# Fitting a helical minibinder to a single-stranded DNA-binding protein

An exposed β-sheet poses a mixed chemical problem. Nonpolar side chains lie among charged ones and beside open backbone groups, so a binder must cover the former while compensating the latter for any water it displaces. The target here, the single-stranded DNA-binding protein from Actinokineospora, presents such a surface to an 88-residue minibinder.

Target sequence: MYETTVTLVGKVVGEIAKRRYENDTRLTRFRLMSKERRYDPEADKWVDGHTMFVSVNCWRRLGENVAVSLSRGDYVVVTGRLYHREYESENQQRLSVELDAVSVGPDLSRCATTITSRLFDDQPLAAA

Starting binder: GDPVLEELDEPEDIYHYVVHVMRINNLNDAAAQRFFLSAFEVAYRKTGDLGAVRALFRKLLAYWRKEGDERNVRLLRAAYAEFLRRQQ

Structure prediction before any mutation:
Amino acid sequence: MYETTVTLVGKVVGEIAKRRYENDTRLTRFRLMSKERRYDPEADKWVDGHTMFVSVNCWRRLGENVAVSLSRGDYVVVTGRLYHREYESENQQRLSVELDAVSVGPDLSRCATTITSRLFDDQPLAAA
Amino acid sequence: GDPVLEELDEPEDIYHYVVHVMRINNLNDAAAQRFFLSAFEVAYRKTGDLGAVRALFRKLLAYWRKEGDERNVRLLRAAYAEFLRRQQ
């Protein structure tokens, strides 16, 4: 209903972490740094703009594919639902900007890659 | 500690993360100063280079001076002074 869906482009920073919950639900989580570039007309050059750090949550099959496909330092495109999570640390309220990912892919403006598995793409869409 | 901060390897990434955390949170003075100190300690641990830590400090200082944030300037300077004192 009132979900905020965004697309972010940025760099994987820190570790790509895997978690497994008691109900066998799996999560792969990484941090994305998205740095905006803007044109400064007075300096006639591109300069750094705003930066976002976002925790990217990749559930189930997506998360498993992310874990074997991406590494720290890779540039990626992520689409998903954006929200913040409040938590307490050292008796202080902290915010974490979260992105529940729908899709994650390499940013091919920054690299070349090969597809190593196409099992889901190679299977015909069944009528039933 | 801050687990995201501990995972960062490059001073440039640390700079952006520190700015991000301080923009979206209302840390009290003690927590903010400890966070700045941790950022310097992580930067030194990852680089082994006091010059890199000084560059990080100067970049953060310039950021908050441009913002007119005298509180963060004061806390940042106190944290850097404490970092240097720990290095002897």

All structures and binding outcomes are computed with a model of the interface, and none is measured.

The binder's first helix and its flanking loops lie against target Val13, Glu15, Arg31, Arg72 and Arg94. Helix 2 crosses the sheet at target Phe53, while the following loop and helix 3 meet the stretch from target Glu90 to Leu95. Each variant mutates the binder and is compared with the baseline, the best design so far. Its mutations are carried forward only if it improves on that baseline.

## Helix 2 and the loop that follows it

H20W replaces a helix 2 histidine that rests on target Phe53 and hydrogen-bonds to its backbone. By the model, this variant is more likely to bind, and it becomes the baseline. Trp20 gives up the hydrogen bond but reaches target Met52 and Val97 as well as Phe53. The larger ring probably helps by burying more of this nonpolar patch.

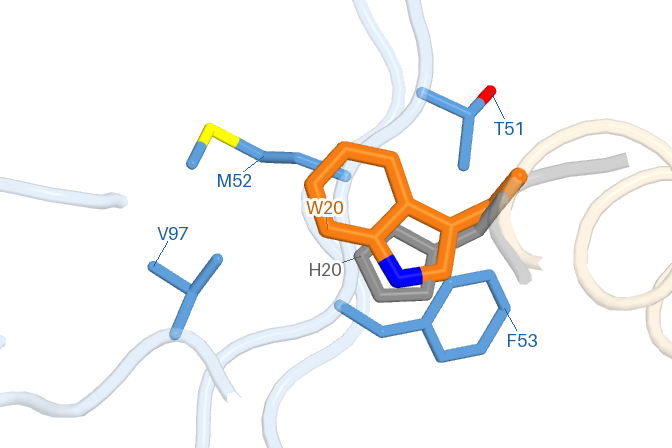
H20W, with the old side chain in gray, the new one in orange, and target Thr51, Met52, Phe53 and Val97 in blue. Only one of the repeated predictions is pictured each time, with dashes for its possible hydrogen bonds; the text follows the consensus of the predictions, so the two can differ.

One helical turn away, H16Y changes a histidine that contacts target Lys35, Thr51 and Phe53 and hydrogen-bonds to Thr51. The predicted likelihood of binding is about the same, so the baseline stands. Tyr16 adds contact with target Met33 and moves its hydrogen bond to target Asp48, apparently an even exchange.

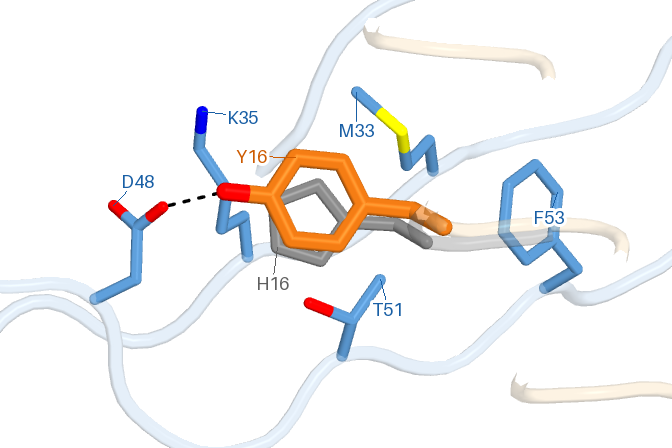
H16Y beside target Met33, Lys35, Asp48, Thr51 and Phe53.

L27T alters a loop leucine that leans on target Gln92. The model finds this variant far less likely to bind and cannot place it reliably on the target. A short, β-branched threonine may lose the packing or distort the loop, but there are no dependable contacts to show which.

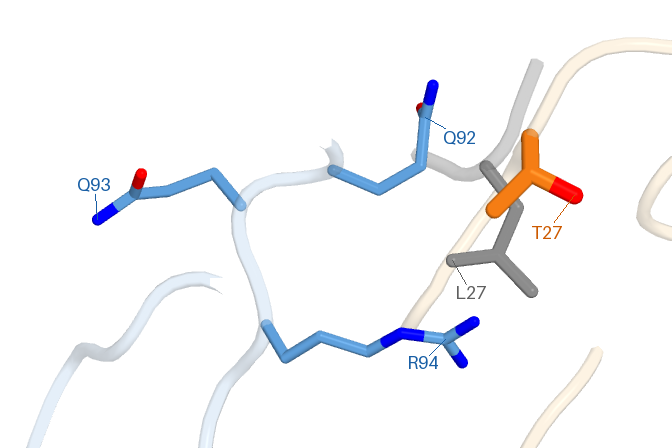
L27T near target Gln92, Gln93 and Arg94.

In Y17R/R34E, the original tyrosine lies on target Phe53, and the original arginine, in helix 3, forms a salt bridge with target Glu90. Binding becomes far less likely in the model, and no trustworthy arrangement emerges. Removing an aromatic contact could be responsible, as could facing Glu90 with another acid.

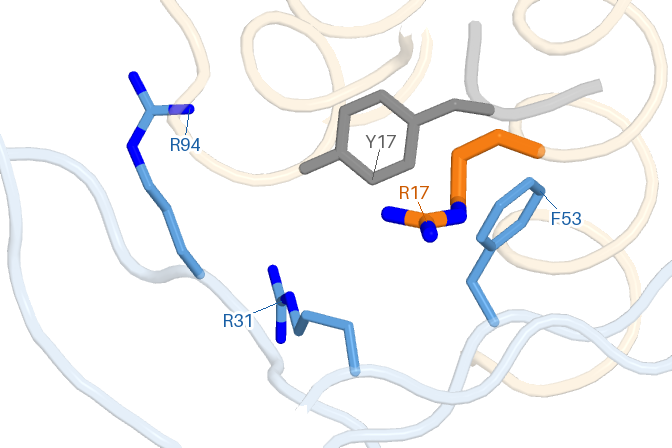
Y17R with target Arg31, Phe53 and Arg94.

W20F/N28S changes the tryptophan covering target Met52, Phe53 and Val97, along with a loop asparagine that meets target Gln92 through packing and a backbone hydrogen bond. The variant is about as likely to bind as the baseline, by the model, and is not kept. Phe20 still covers Met52 and Phe53, and Ser28 retains the backbone bond, which suggests that the most useful interactions survive.

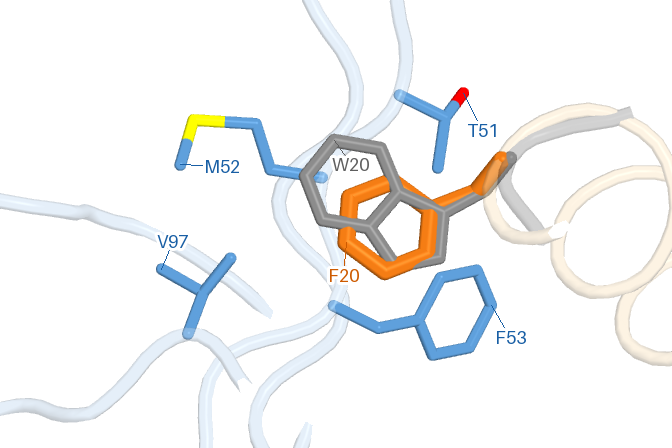
W20F against target Thr51, Met52, Phe53 and Val97.

H16K puts lysine in place of the histidine next to target Lys35, Thr51 and Phe53. The model rates it less likely to bind. Lys16 keeps those neighbors but loses the hydrogen bond to Thr51 and brings a positive charge close to Lys35, making repulsion a plausible cause.

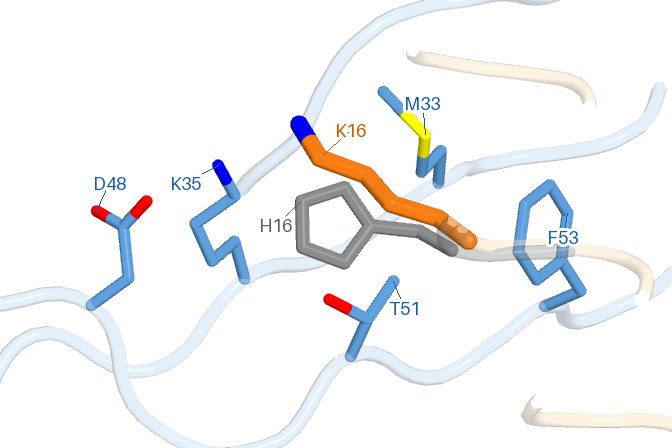
H16K among target Met33, Lys35, Asp48, Thr51 and Phe53.

W20F/N25S/N28S repeats the earlier pair and also mutates binder Asn25, which lies along target Arg94 and hydrogen-bonds to the backbone of target Leu95. This combination is far less likely to bind, according to the model. Phe20 still contacts target Met52 and Phe53, but Ser25 only grazes Arg94, and Ser28 scarcely reaches target Gln92. Since W20F/N28S is neutral, the comparison points to N25S, at least in this background. Serine is probably too short to secure the loop to the target backbone.

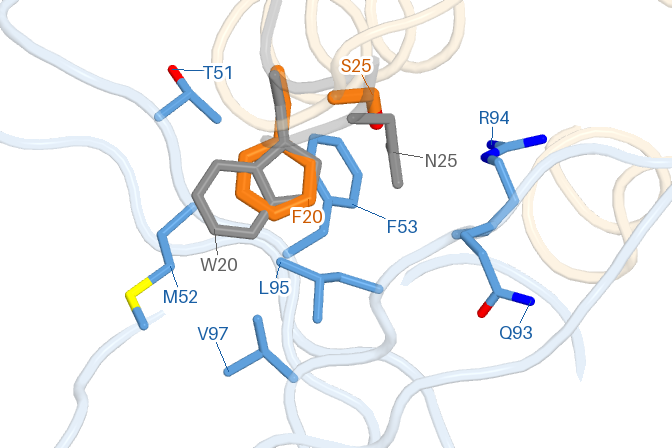
W20F and N25S with target Met52, Phe53, Arg94, Leu95 and Val97.

## Helix 1 and the polar rim

E7T shortens a helix 1 glutamate that touches target Gly14, hydrogen-bonds to the backbone of target Glu15, and bonds through its own backbone to target Arg72. Modelled binding is less likely. Thr7 keeps only the Gly14 contact, so the lost hydrogen bonds are the likely cost.

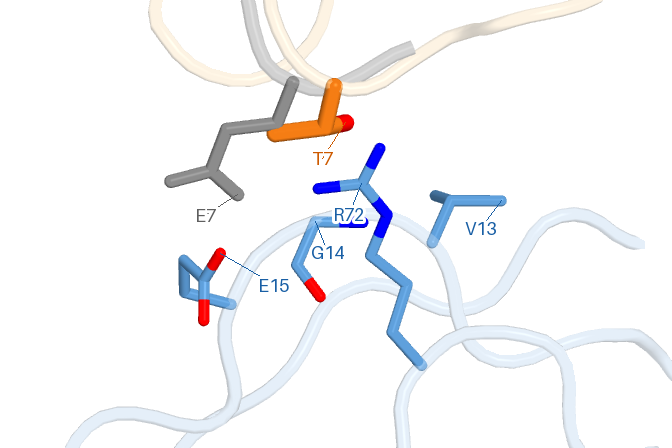
E7T beside target Val13, Gly14, Glu15 and Arg72.

E7F/H16E replaces the same glutamate together with the histidine near target Lys35. By the model, the pair is less likely to bind. Glu16 gains a salt bridge to Lys35 but also approaches the like-charged target Asp48. Phe7 rests on target Gly14 and Glu15 without the former hydrogen bonds. Either mutation may contribute to the decline.

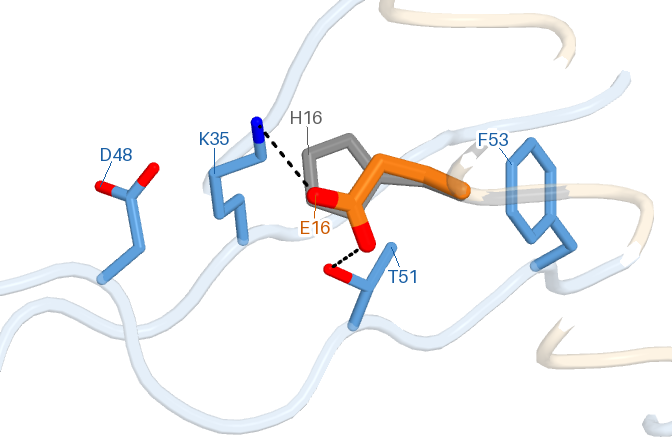
H16E with target Lys35, Asp48, Thr51 and Phe53.

E12W/N25S changes a helix 2 glutamate that pairs with target Lys35 near Asp48, and the asparagine bonded to the target Leu95 backbone. The prediction is a variant far less likely to bind. Both new side chains make only marginal contact with the target. The result agrees with the earlier evidence on binder Asn25, although the missing salt bridge may also matter.

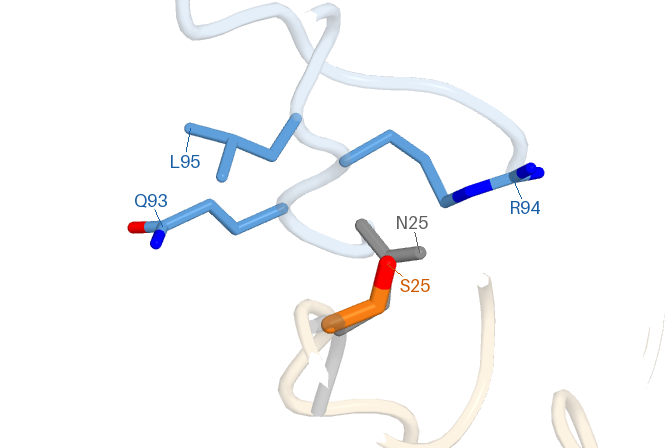
N25S alongside target Gln93, Arg94 and Leu95.

## Along the target's Glu90 to Leu95 stretch

D2E/L27S lengthens the aspartate paired with target Arg94 and shrinks the leucine on target Gln92. The model judges binding less likely. Glu2 keeps the salt bridge but comes near the negative target Glu90, while Ser27 and binder Asn28 both lose their packing against Gln92. Charge repulsion and a looser loop are both reasonable explanations.

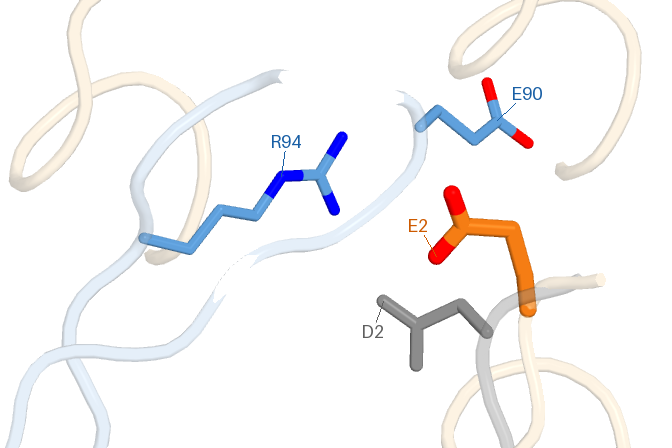
D2E near target Glu90 and Arg94.

V21Q replaces a helix 2 valine that only brushes target Arg94. This variant is less likely to bind, by the model. Gln21 makes similarly faint contact, now with target Leu95, so the contacts do not explain the result.

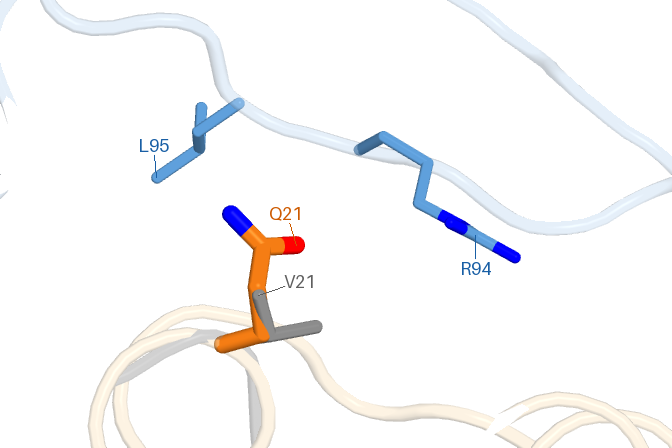
V21Q beside target Arg94 and Leu95.

L8V/N25L/N28L trims a loop leucine on target Val13 and replaces the asparagines that bond to target Leu95 and Gln92. Predicted binding is far less likely, and the model settles on no reliable placement. Leucine cannot reproduce the side-chain hydrogen bond of binder Asn25, which offers one explanation, but the three effects cannot be separated.

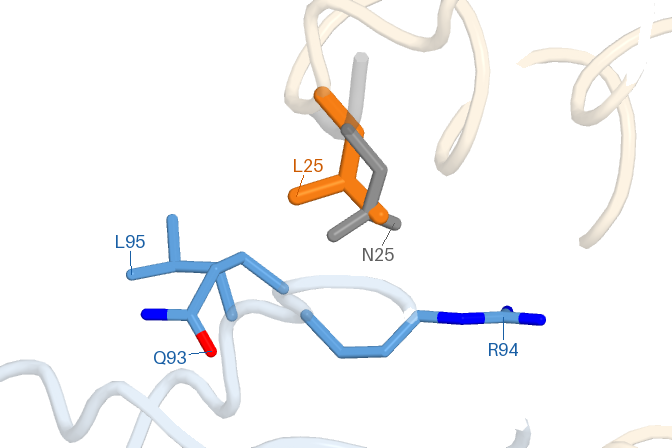
N25L with target Gln93, Arg94 and Leu95.

## The surface around target Val13 and Phe53

V4F/D13E/H16Y changes a helix 1 valine on target Arg31, a helix 2 aspartate that pairs with target Lys11 and touches Met33, and the histidine bonded to target Thr51. The model makes this variant more likely to bind, and all three mutations join H20W in the baseline. Phe4 spans target Val13, Arg31 and Phe53. Glu13 keeps the salt bridge and touches target Val13, while Tyr16 bonds to target Asp48. Because H16Y alone is neutral, added packing at binder position 4 or 13 is the likelier source of the gain, though neither is isolated.

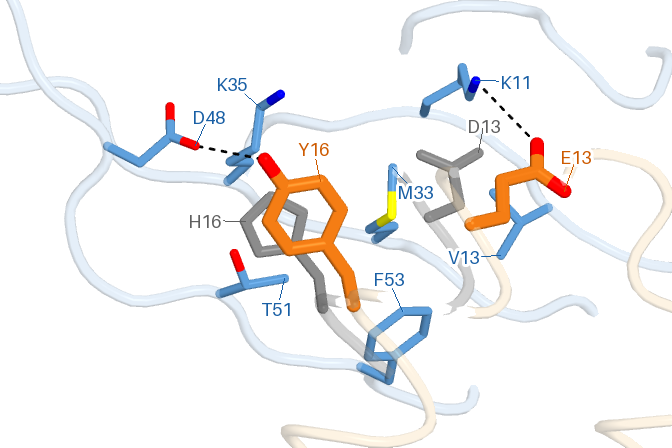
H16Y and D13E with target Lys11, Val13, Met33, Lys35, Asp48, Thr51 and Phe53.

V19L enlarges a helix 2 valine that has no persistent contact with the target. The modelled chance of binding is essentially unchanged, and valine stays. Leu19 also makes no lasting contact, as might be expected of a position outside the interface.

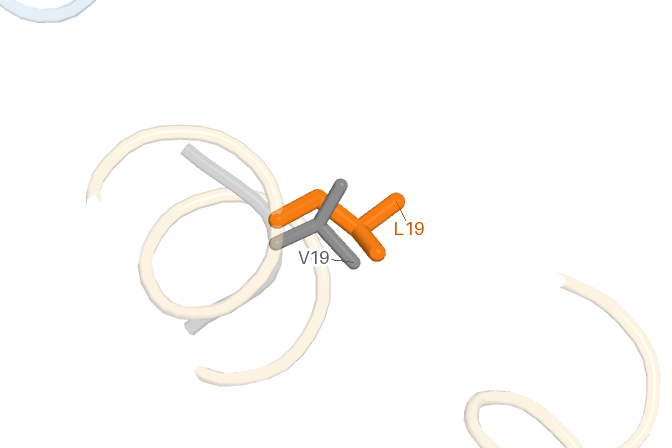
V19L, with no target residue close enough to be drawn.

D9E/Y16A extends a loop aspartate paired with target Arg72 and removes the ring that contacts target Lys35, Asp48, Thr51 and Phe53. Binding is more likely, by the model, and this variant becomes the baseline. Glu9 adds packing against Arg72 to its salt bridge, and Ala16 still touches Thr51 and Phe53. The longer acid may fit better, or the small alanine may let the helix settle. In either case, position 16 appears not to need a large side chain here.

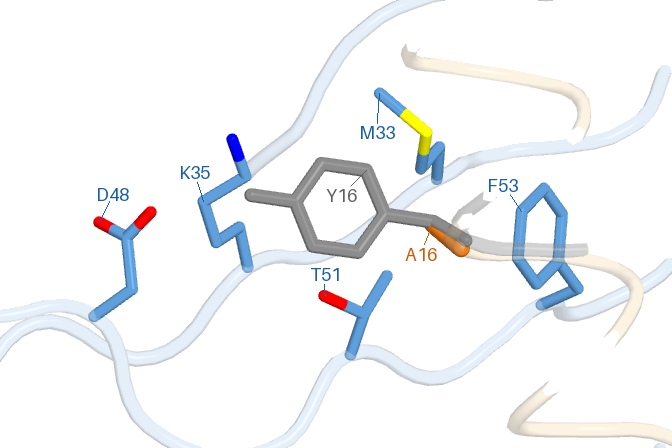
Y16A facing target Met33, Lys35, Asp48, Thr51 and Phe53.

F4N/E7M replaces the phenylalanine across target Val13, Arg31 and Phe53, and the glutamate bonded to target Glu15 and Arg72. The model considers the variant far less likely to bind. Asn4 hydrogen-bonds to Arg31 but loses both nonpolar partners, and Met7 touches only target Gly14. Helix 1 probably suffers from losing packing and polar anchoring together.

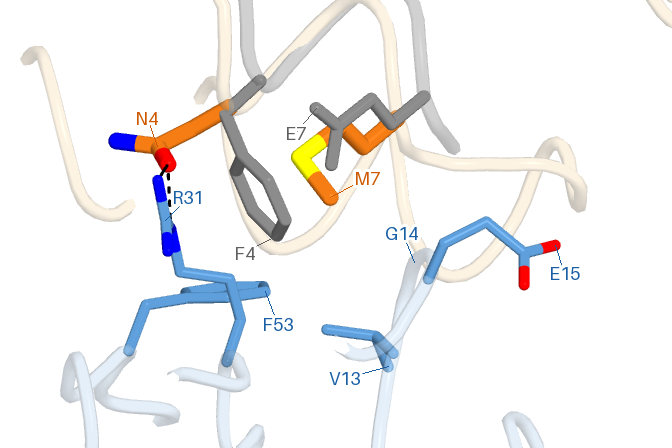
E7M and F4N with target Val13, Gly14, Glu15, Arg31 and Phe53.

Y17H exchanges the tyrosine on target Phe53 for a smaller, more polar ring. By the model, binding is far less likely. His17 still lies against Phe53, so the contacts do not account for so large a drop. Tyrosine may fill the space better or support the binder's own fold.

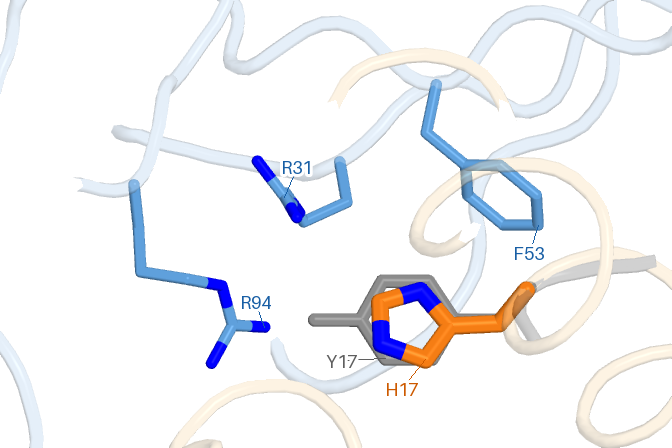
Y17H near target Arg31, Phe53 and Arg94.

D2Q/E7F removes two acids, one paired with target Arg94 and the other bonded to target Glu15 and Arg72. The resulting design is far less likely to bind in the model. Gln2 loses the salt bridge. Phe7 contacts target Val13, Gly14 and Arg31 and forms a bond between its backbone and that of Gly14, while binder Phe4 loses contact with Arg31. The new interactions apparently fail to make up for those lost.

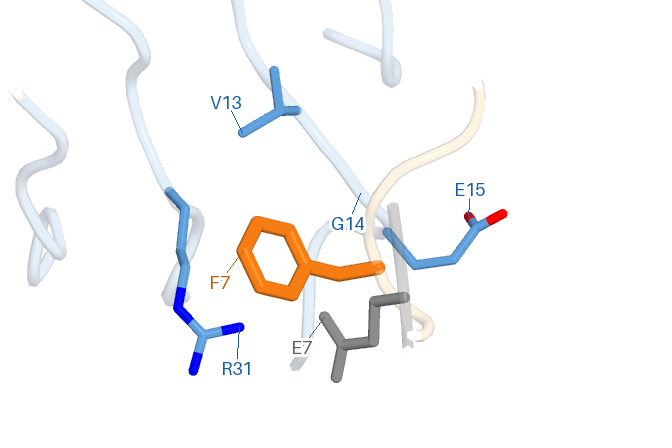
E7F beside target Val13, Gly14, Glu15 and Arg31.

## The interface as a whole

The best design carries V4F/D9E/D13E/H16A/H20W relative to the start. By the model, it is far more likely to bind than the starting binder, and its interface is predicted with confidence.

Final binder: GDPFLEELEEPEEIYAYVVWVMRINNLNDAAAQRFFLSAFEVAYRKTGDLGAVRALFRKLLAYWRKEGDERNVRLLRAAYAEFLRRQQ

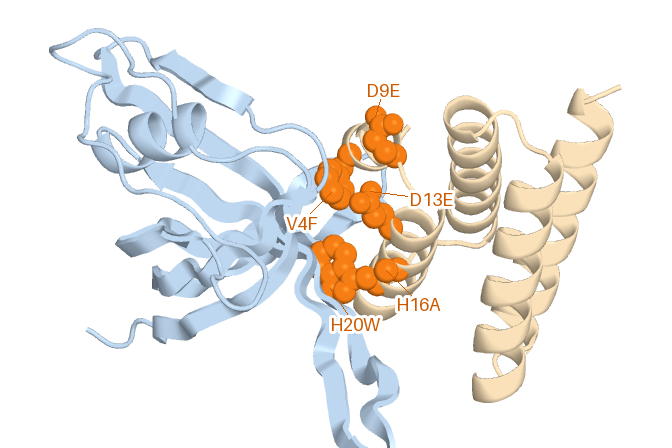
The final complex, with the target in pale blue, the binder in pale orange, and side chains that differ from the start as orange spheres.

The predictions favor an aromatic cluster around target Phe53. Binder Trp20 extends it to target Met52 and Val97, and phenylalanine appears tolerable in its place. Position 17 strongly prefers tyrosine to histidine. Binder Phe4, introduced with other mutations, links the cluster to target Val13. Position 16 accepts histidine, tyrosine or, alongside D9E, alanine, but lysine is disfavored, probably because of target Lys35.

Around this center, the predictions favor polar side chains with the right charge and reach. Binder Asn25 and Glu7 bond to the target backbone at Leu95 and Glu15, and every variant that replaces either is predicted to fare worse. Binder Asp2, Glu9, Glu12 and Glu13 pair with target Arg94, Arg72, Lys35 and Lys11, respectively, and binder Arg34 pairs with target Glu90, although none of these salt bridges is tested alone. Binder Val21 and Leu27 are best left nonpolar. The model's preferences argue against making the aromatic center more polar, placing like charges together, and trading hydrogen bonds at the rim for hydrophobic bulk.